Biochemist: A helical tyrosine sits at this site on a LuxR family regulatory protein from Streptomycetaceae, possibly just one domain of it. What suits the surface around it?

The target is MRDADPSLLTAREREVLAALGDCLSNSVIAGRWHVAERTVKKHVAGVFTKLEISSRAQAAVIANYRKCIERCPSGH

The starting minibinder is PSLREIREETRRAIRTIAHLASVILRLVEADEENPGGDISAKDVREGIELFLRFVRKLLDRVIRLVEAQ

In silico complex, binder last:
Amino acid sequence: MRDADPSLLTAREREVLAALGDCLSNSVIAGRWHVAERTVKKHVAGVFTKLEISSRAQAAVIANYRKCIERCPSGH
Amino acid sequence: PSLREIREETRRAIRTIAHLASVILRLVEADEENPGGDISAKDVREGIELFLRFVRKLLDRVIRLVEAQ
């Protein structure tokens, strides 16, 4: 599992991951982006595949880990 | 590595662990309040497992810095 590696995700997938970290539903995300909910589901599926995860709980953990690490990018 | 670097990395690790723990608590509470909802018990278990892996990784990093002292 390649956790928290932003180079695997497209810009849109990174935005989806951040939204999942805020516990937003697919319908809320779709509303904010003015797209169909199925479009959001496609991006969510892409995130799950690239991070090798199977649940929104895992995505929420990864997203919040990234927030903490990205605030201090000087680390390893 | 300097003592300052060790202190900064320890502080960062503890803050990250605390934040992730709060996310896990929210997931557990949501599952208890709405067992048939969007997040299942299996999903919570998977989140906890990943959380623990990140904790291990963060602590290992600090340990390596201390051992390199």

Structural biologist: That is the target's Tyr65, which both binder helices touch. Every structure and binding outcome here is a computational prediction, not a measurement. Each step mutates the incumbent, the best binder so far.

Biochemist: Take F51L with F54R in helix 2. Both phenylalanines touch target Val61, and Phe54 also meets Asp3, Ile62 and Tyr65. Upgrade or downgrade?

Structural biologist: Neither; a predicted sideways move, so the start stays. Leu51 grazes Val61, while Arg54 keeps Tyr65 and forms a salt bridge with Asp3. Charge pairing may offset lost hydrophobic packing.

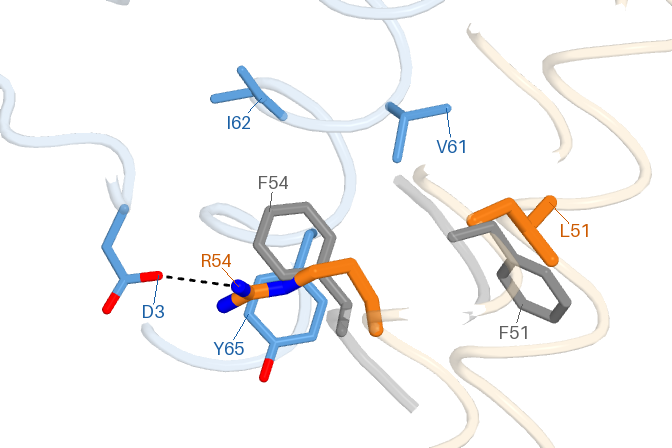
F54R and F51L, old side chains gray and new orange, with target Asp3, Val61, Ile62 and Tyr65 in blue. Dashes in these pictures mark polar contacts in a single prediction; a bond that most other predictions lack is treated as absent in the text.

Biochemist: In helix 2, Gly47 skims target Ala57, Gln58 and Val61, and Leu58 rests on Tyr65. True or false: G47L with L58W strengthens binding.

Structural biologist: False; predicted binding is far weaker, with no reliable pose. Either larger side chain could hold the helix off the target.

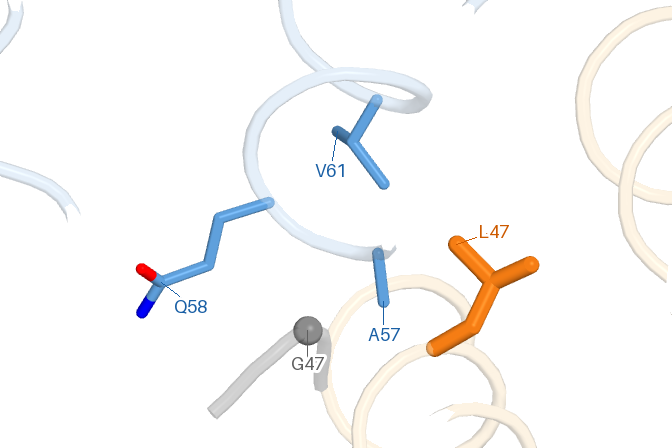
G47L with target Ala57, Gln58 and Val61.

Biochemist: Thr16 in helix 1 touches target Cys68, while Arg61 in helix 2 has no stable partner. Should T16P with R61Y bind worse?

Structural biologist: Yes, far worse in the prediction, and its placement is uncertain. Proline lacks a backbone amide hydrogen and may disrupt the helix, though its effect isn't isolated.

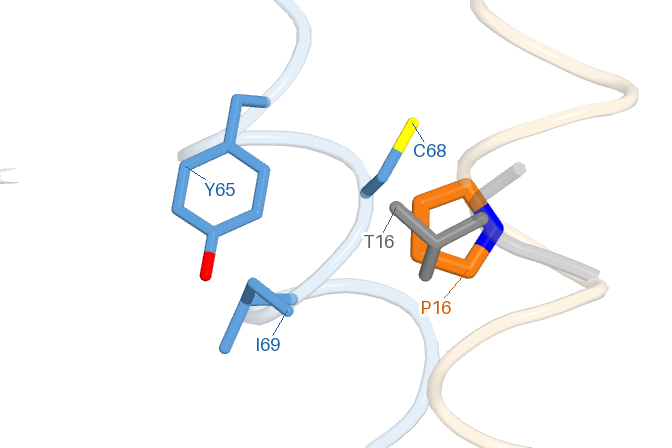
T16P with target Tyr65, Cys68 and Ile69.

Biochemist: Arg12 in helix 1 lies against target Cys72. Is R12V, with R61T at that unpartnered position, likely to hurt?

Structural biologist: No, predicted binding holds level, and the start remains. Val12 just brushes target Ile69, and Thr61 finds no partner. Neither arginine seems essential.

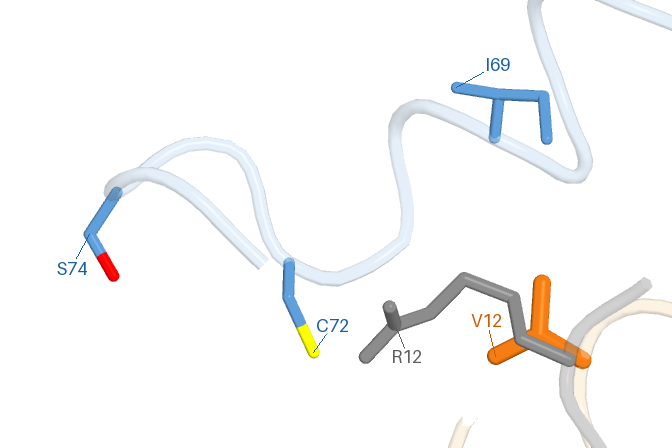
R12V with target Ile69, Cys72 and Ser74.

Biochemist: R12F replaces that same arginine on Cys72, and D38E changes a loop residue with no lasting contact. Upgrade or downgrade?

Structural biologist: A predicted upgrade, and both mutations enter the incumbent. Phe12 lies against target Cys68, Ile69, Cys72 and His76. Glu38 reaches target Ser25 and forms a salt bridge with Arg56, despite the target's negative Glu37 nearby. The broad ring, the longer acid or both may help.

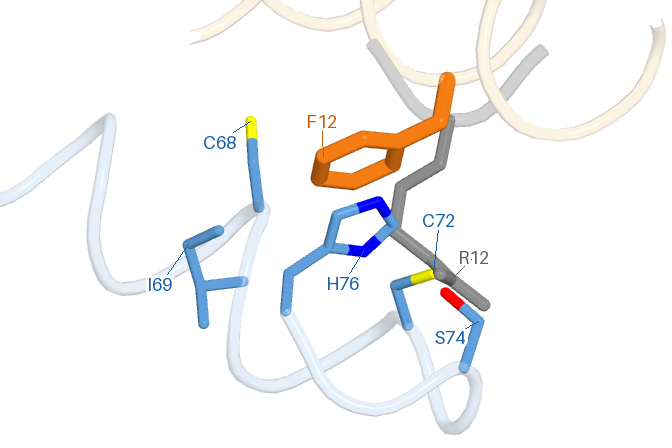
R12F with target Cys68, Ile69, Cys72 and His76.

Biochemist: Leu20 in helix 1 sits against target Asn64 and Tyr65, and binder Arg61 now touches His76. True or false: L20F with R61N strengthens binding.

Structural biologist: False; computed binding falls sharply, and no dependable pose emerges. The ring may not fit the space that leucine fills.

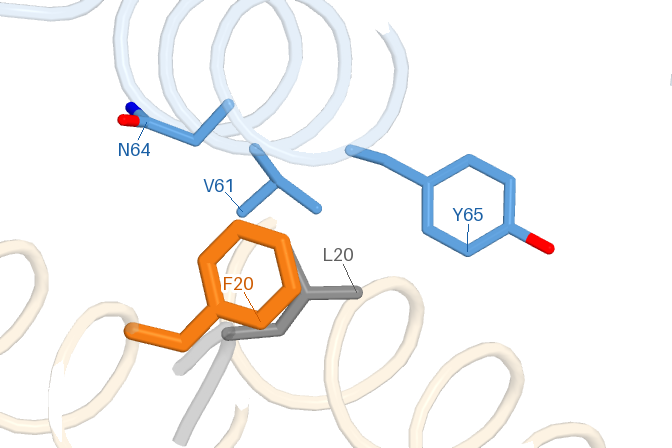
L20F with target Val61, Asn64 and Tyr65.

Biochemist: In helix 2, Glu46 hydrogen-bonds to target Ser54 and Ser55 and touches Gln58, while Arg53 grazes Met1. Should E46H with R53L bind worse?

Structural biologist: No, it is expected to match the incumbent, which stays. His46 keeps only Gln58, and Leu53 has no regular contact. Those hydrogen bonds may gain little over bonds to water.

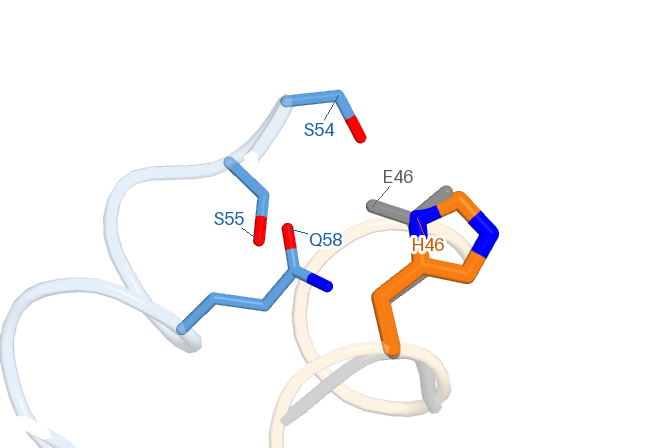
E46H with target Ser54, Ser55 and Gln58.

Biochemist: Are R53N and K57L likely to hurt? These helix 2 residues only brush target Met1 and Tyr65, respectively.

Structural biologist: No, modelled binding is about the same, and neither is kept. Asn53 loses its contact and Leu57 still brushes Tyr65, so the original side chains probably contribute little.

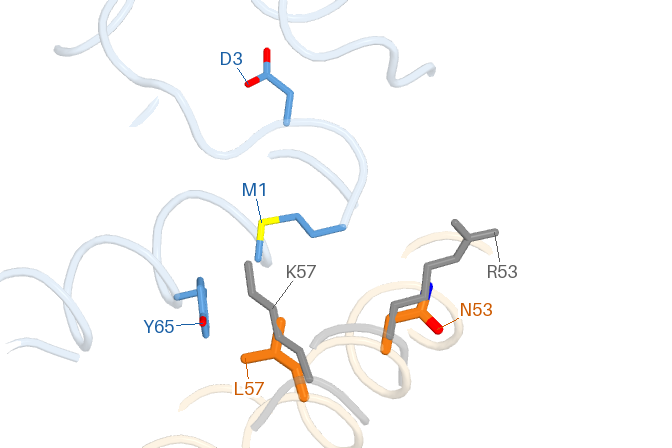
K57L and R53N with target Met1, Asp3 and Tyr65.

Biochemist: Binder Lys57 skims target Tyr65, while Leu58 leans on it. Is K57S with L58F an upgrade or a downgrade?

Structural biologist: A large predicted downgrade. Ser57 loses touch, but Phe58 still meets Tyr65, so the contacts don't explain the size. Both variants with an aromatic at 58 fare badly, hinting that leucine's shape matters.

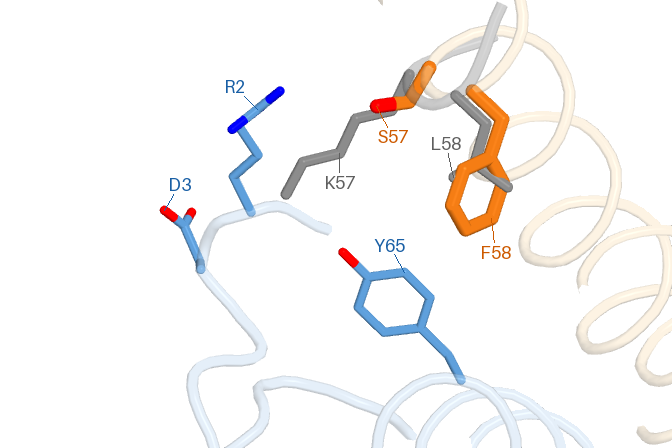
L58F and K57S with target Arg2, Asp3 and Tyr65.

Biochemist: In helix 1, Thr16 touches target Cys68, and Arg26 touches Cys23 and hydrogen-bonds to the Asp22 backbone. True or false: T16Y with R26N strengthens binding.

Structural biologist: False; it is predicted to be far weaker, without a trustworthy pose. Crowding by tyrosine or losing arginine's reach could be responsible.

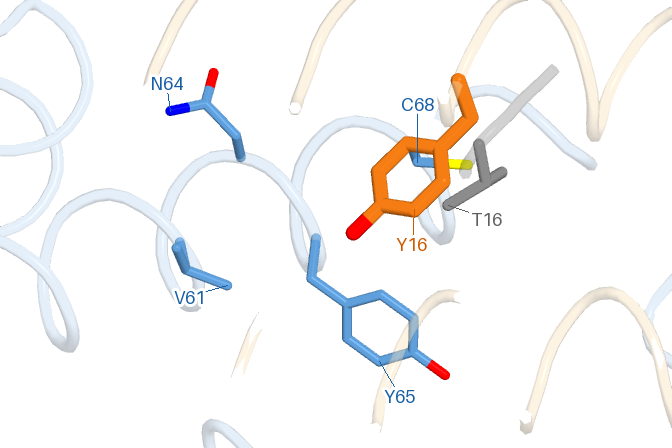
T16Y with target Val61, Asn64, Tyr65 and Cys68.

Biochemist: Now T16Y, again at Cys68, comes with L50F in helix 2, where leucine contacts target Met1, Gln58, Val61 and Ile62. Should this bind worse?

Structural biologist: Yes, far worse by prediction, with no settled placement. Tyr16 is a shared suspect, although Phe50 could also overfill its space.

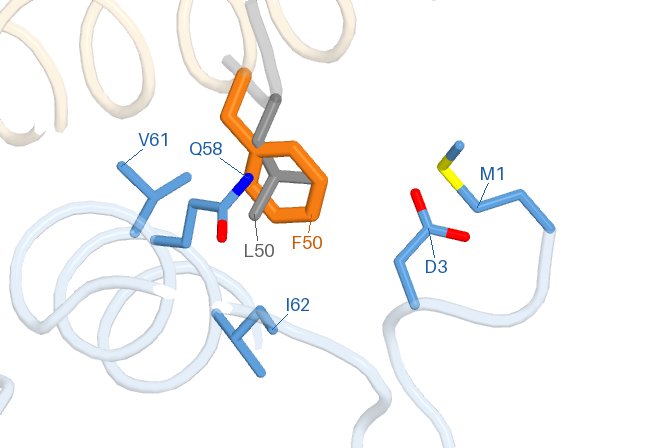
L50F with target Met1, Gln58, Val61 and Ile62.

Biochemist: Binder Leu20 meets target Asn64 and Tyr65, and Val44 in helix 2 grazes Ala57. Is L20R with V44W likely to hurt?

Structural biologist: Yes, predicted binding suffers badly, and the pose is unresolved. Like phenylalanine, arginine may fit poorly at 20, where it could also bury a charge. Trp44 may add crowding.

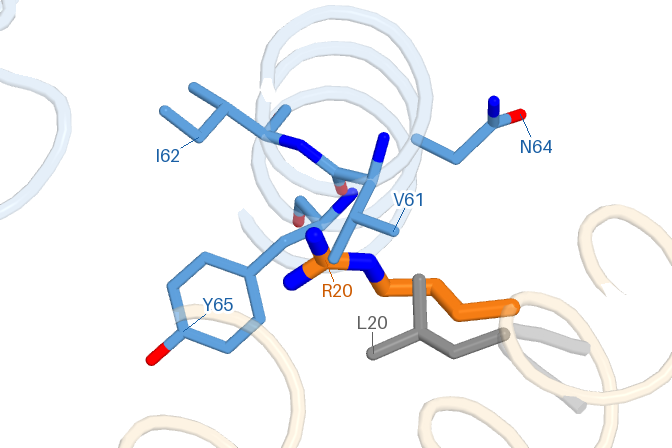
L20R, laid onto the earlier design's pose, with target Val61, Ile62, Asn64 and Tyr65.

Biochemist: Glu9 in helix 1 rests on and hydrogen-bonds to target His76, while binder Lys57 brushes Tyr65. Is E9D with K57R an upgrade or a downgrade?

Structural biologist: Neither, as computed, so the incumbent stands. Asp9 keeps the hydrogen bond, Arg57 only skims target Asp3 and Tyr65, and binder Glu46 loses its bond to Ser55. Preserving both charges may explain the tie.

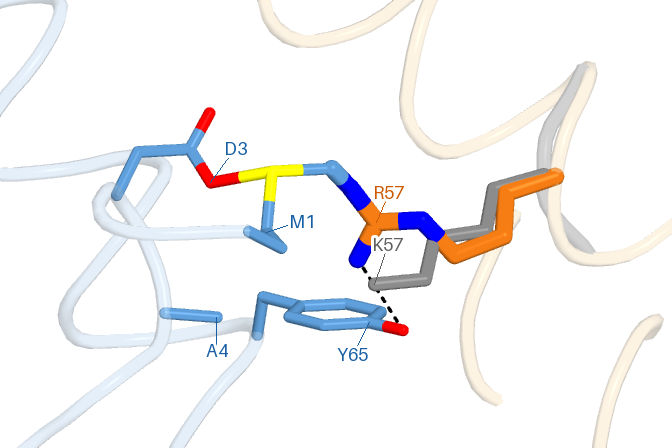
K57R with target Met1, Asp3 and Tyr65.

Biochemist: In helix 1, Arg15 has no consistent partner, and Ile24 lightly touches target Val61. True or false: R15T with I24Y strengthens binding.

Structural biologist: False; expected binding is much weaker. Neither new residue holds a target contact, and binder Glu46 loses its Ser55 bond. That loss also occurs in the preceding tie, so the contacts leave this drop unexplained.

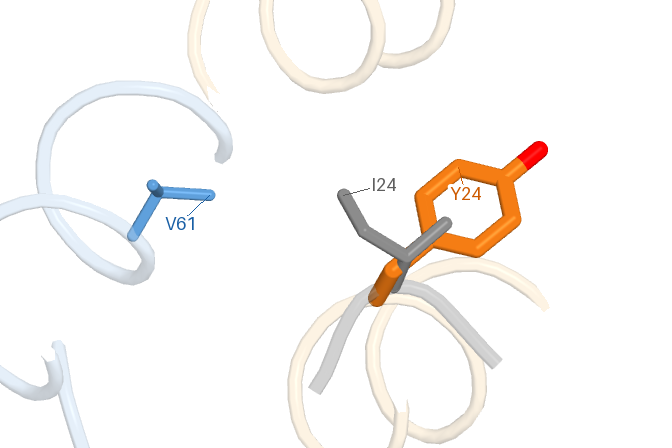
I24Y with target Val61.

Biochemist: Ala30 in helix 1 makes no lasting contact, and binder Lys57 grazes target Tyr65. Should A30I with K57R bind worse than the incumbent?

Structural biologist: No, it is predicted to bind better, and both mutations carry forward. Ile30 reaches target Cys23, and Arg57 forms a salt bridge with Asp3 and a hydrogen bond with Tyr65, though binder Arg61 leaves His76. Since K57R gives no gain alongside E9D, Ile30's hydrophobic contact may matter, but neither mutation is isolated.

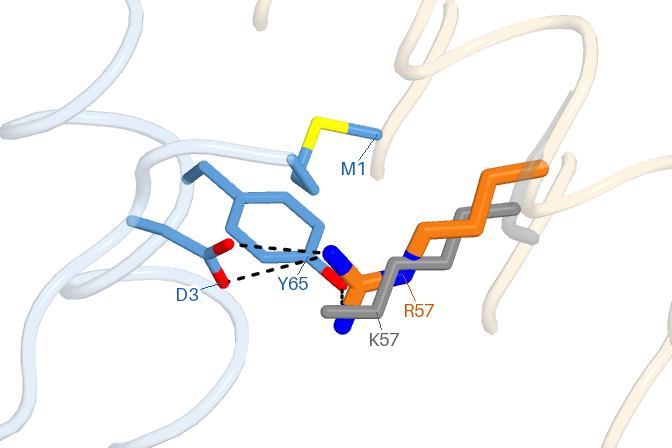
K57R with target Met1, Asp3 and Tyr65.

Biochemist: In helix 1, Glu9 hydrogen-bonds to target His76, while His19 bonds to Asn64 and lies against it and Cys68. Is E9M with H19Y likely to hurt?

Structural biologist: Yes, predicted binding weakens. Tyr19 keeps histidine's contacts, but Met9 loses His76. That lost bond, which aspartate preserves, is a plausible cause, though tyrosine's bulk may contribute.

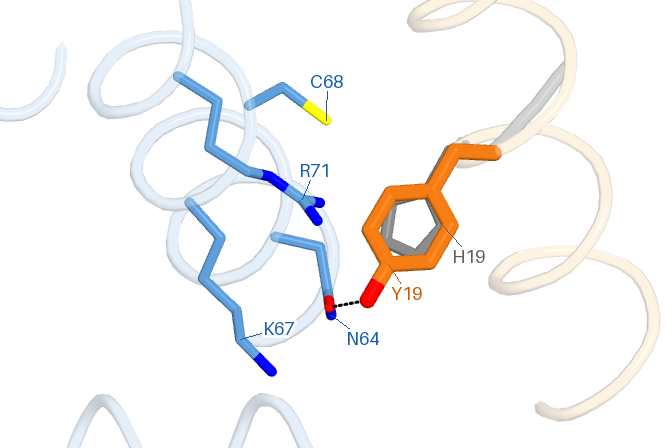
H19Y with target Asn64, Lys67, Cys68 and Arg71.

Biochemist: In helix 2, Asp43 touches target Ser55, and Gly47 skims Ala57, Gln58 and Val61. Is D43N with G47Q an upgrade or a downgrade?

Structural biologist: A steep predicted downgrade, with no convincing pose. Both variants replacing Gly47 fare badly, suggesting little room there, although each carries another mutation.

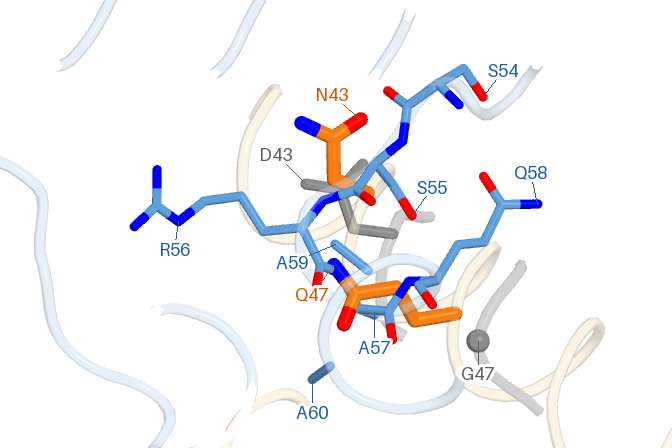
G47Q and D43N, laid onto the earlier design's pose, with target Ser55, Ala57 and Gln58.

Biochemist: Which design comes out best?

Structural biologist: The one carrying R12F, A30I, D38E and K57R. It is predicted to bind far better than the start, with a confidently modelled interface.

Its sequence is PSLREIREETRFAIRTIAHLASVILRLVEIDEENPGGEISAKDVREGIELFLRFVRRLLDRVIRLVEAQ

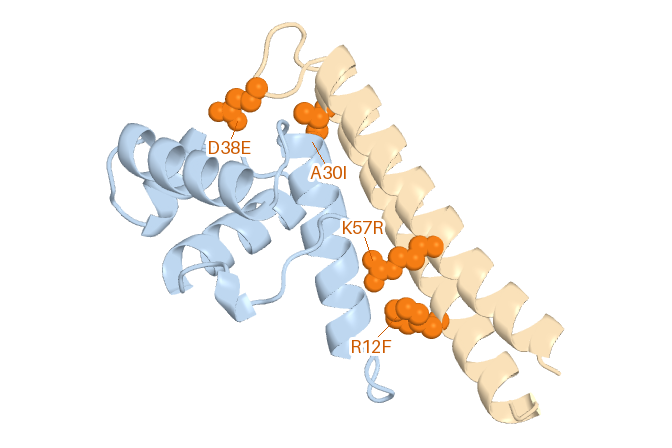
The final complex, target pale blue and binder pale orange, with side chains that differ from the start as orange spheres.

Biochemist: So what does this target want from a binder?

Structural biologist: The predictions favor a closely fitted hydrophobic center, with binder Leu20, Leu50, Phe54 and Leu58 covering target Val61, Ile62 and Tyr65. Beside them, binder Thr16 and His19 meet Cys68, and Val23 and Leu27 cover Ala60.

Toward the edges, they favor an aromatic at binder position 12 together with glutamate at 38 facing target Arg56, and isoleucine at 30 on Cys23 together with arginine at 57 facing Asp3. An acid at 9 for target His76 seems worth keeping, while binder positions 46 and 53 look tolerant, and 54 can take arginine.

They disfavor proline or tyrosine at 16, larger residues at 20, aromatics at 58, and replacing Gly47. Aromatics at 24, 44 and 50 are suspect too. Since all the mutations come in pairs, each of these preferences is an inference.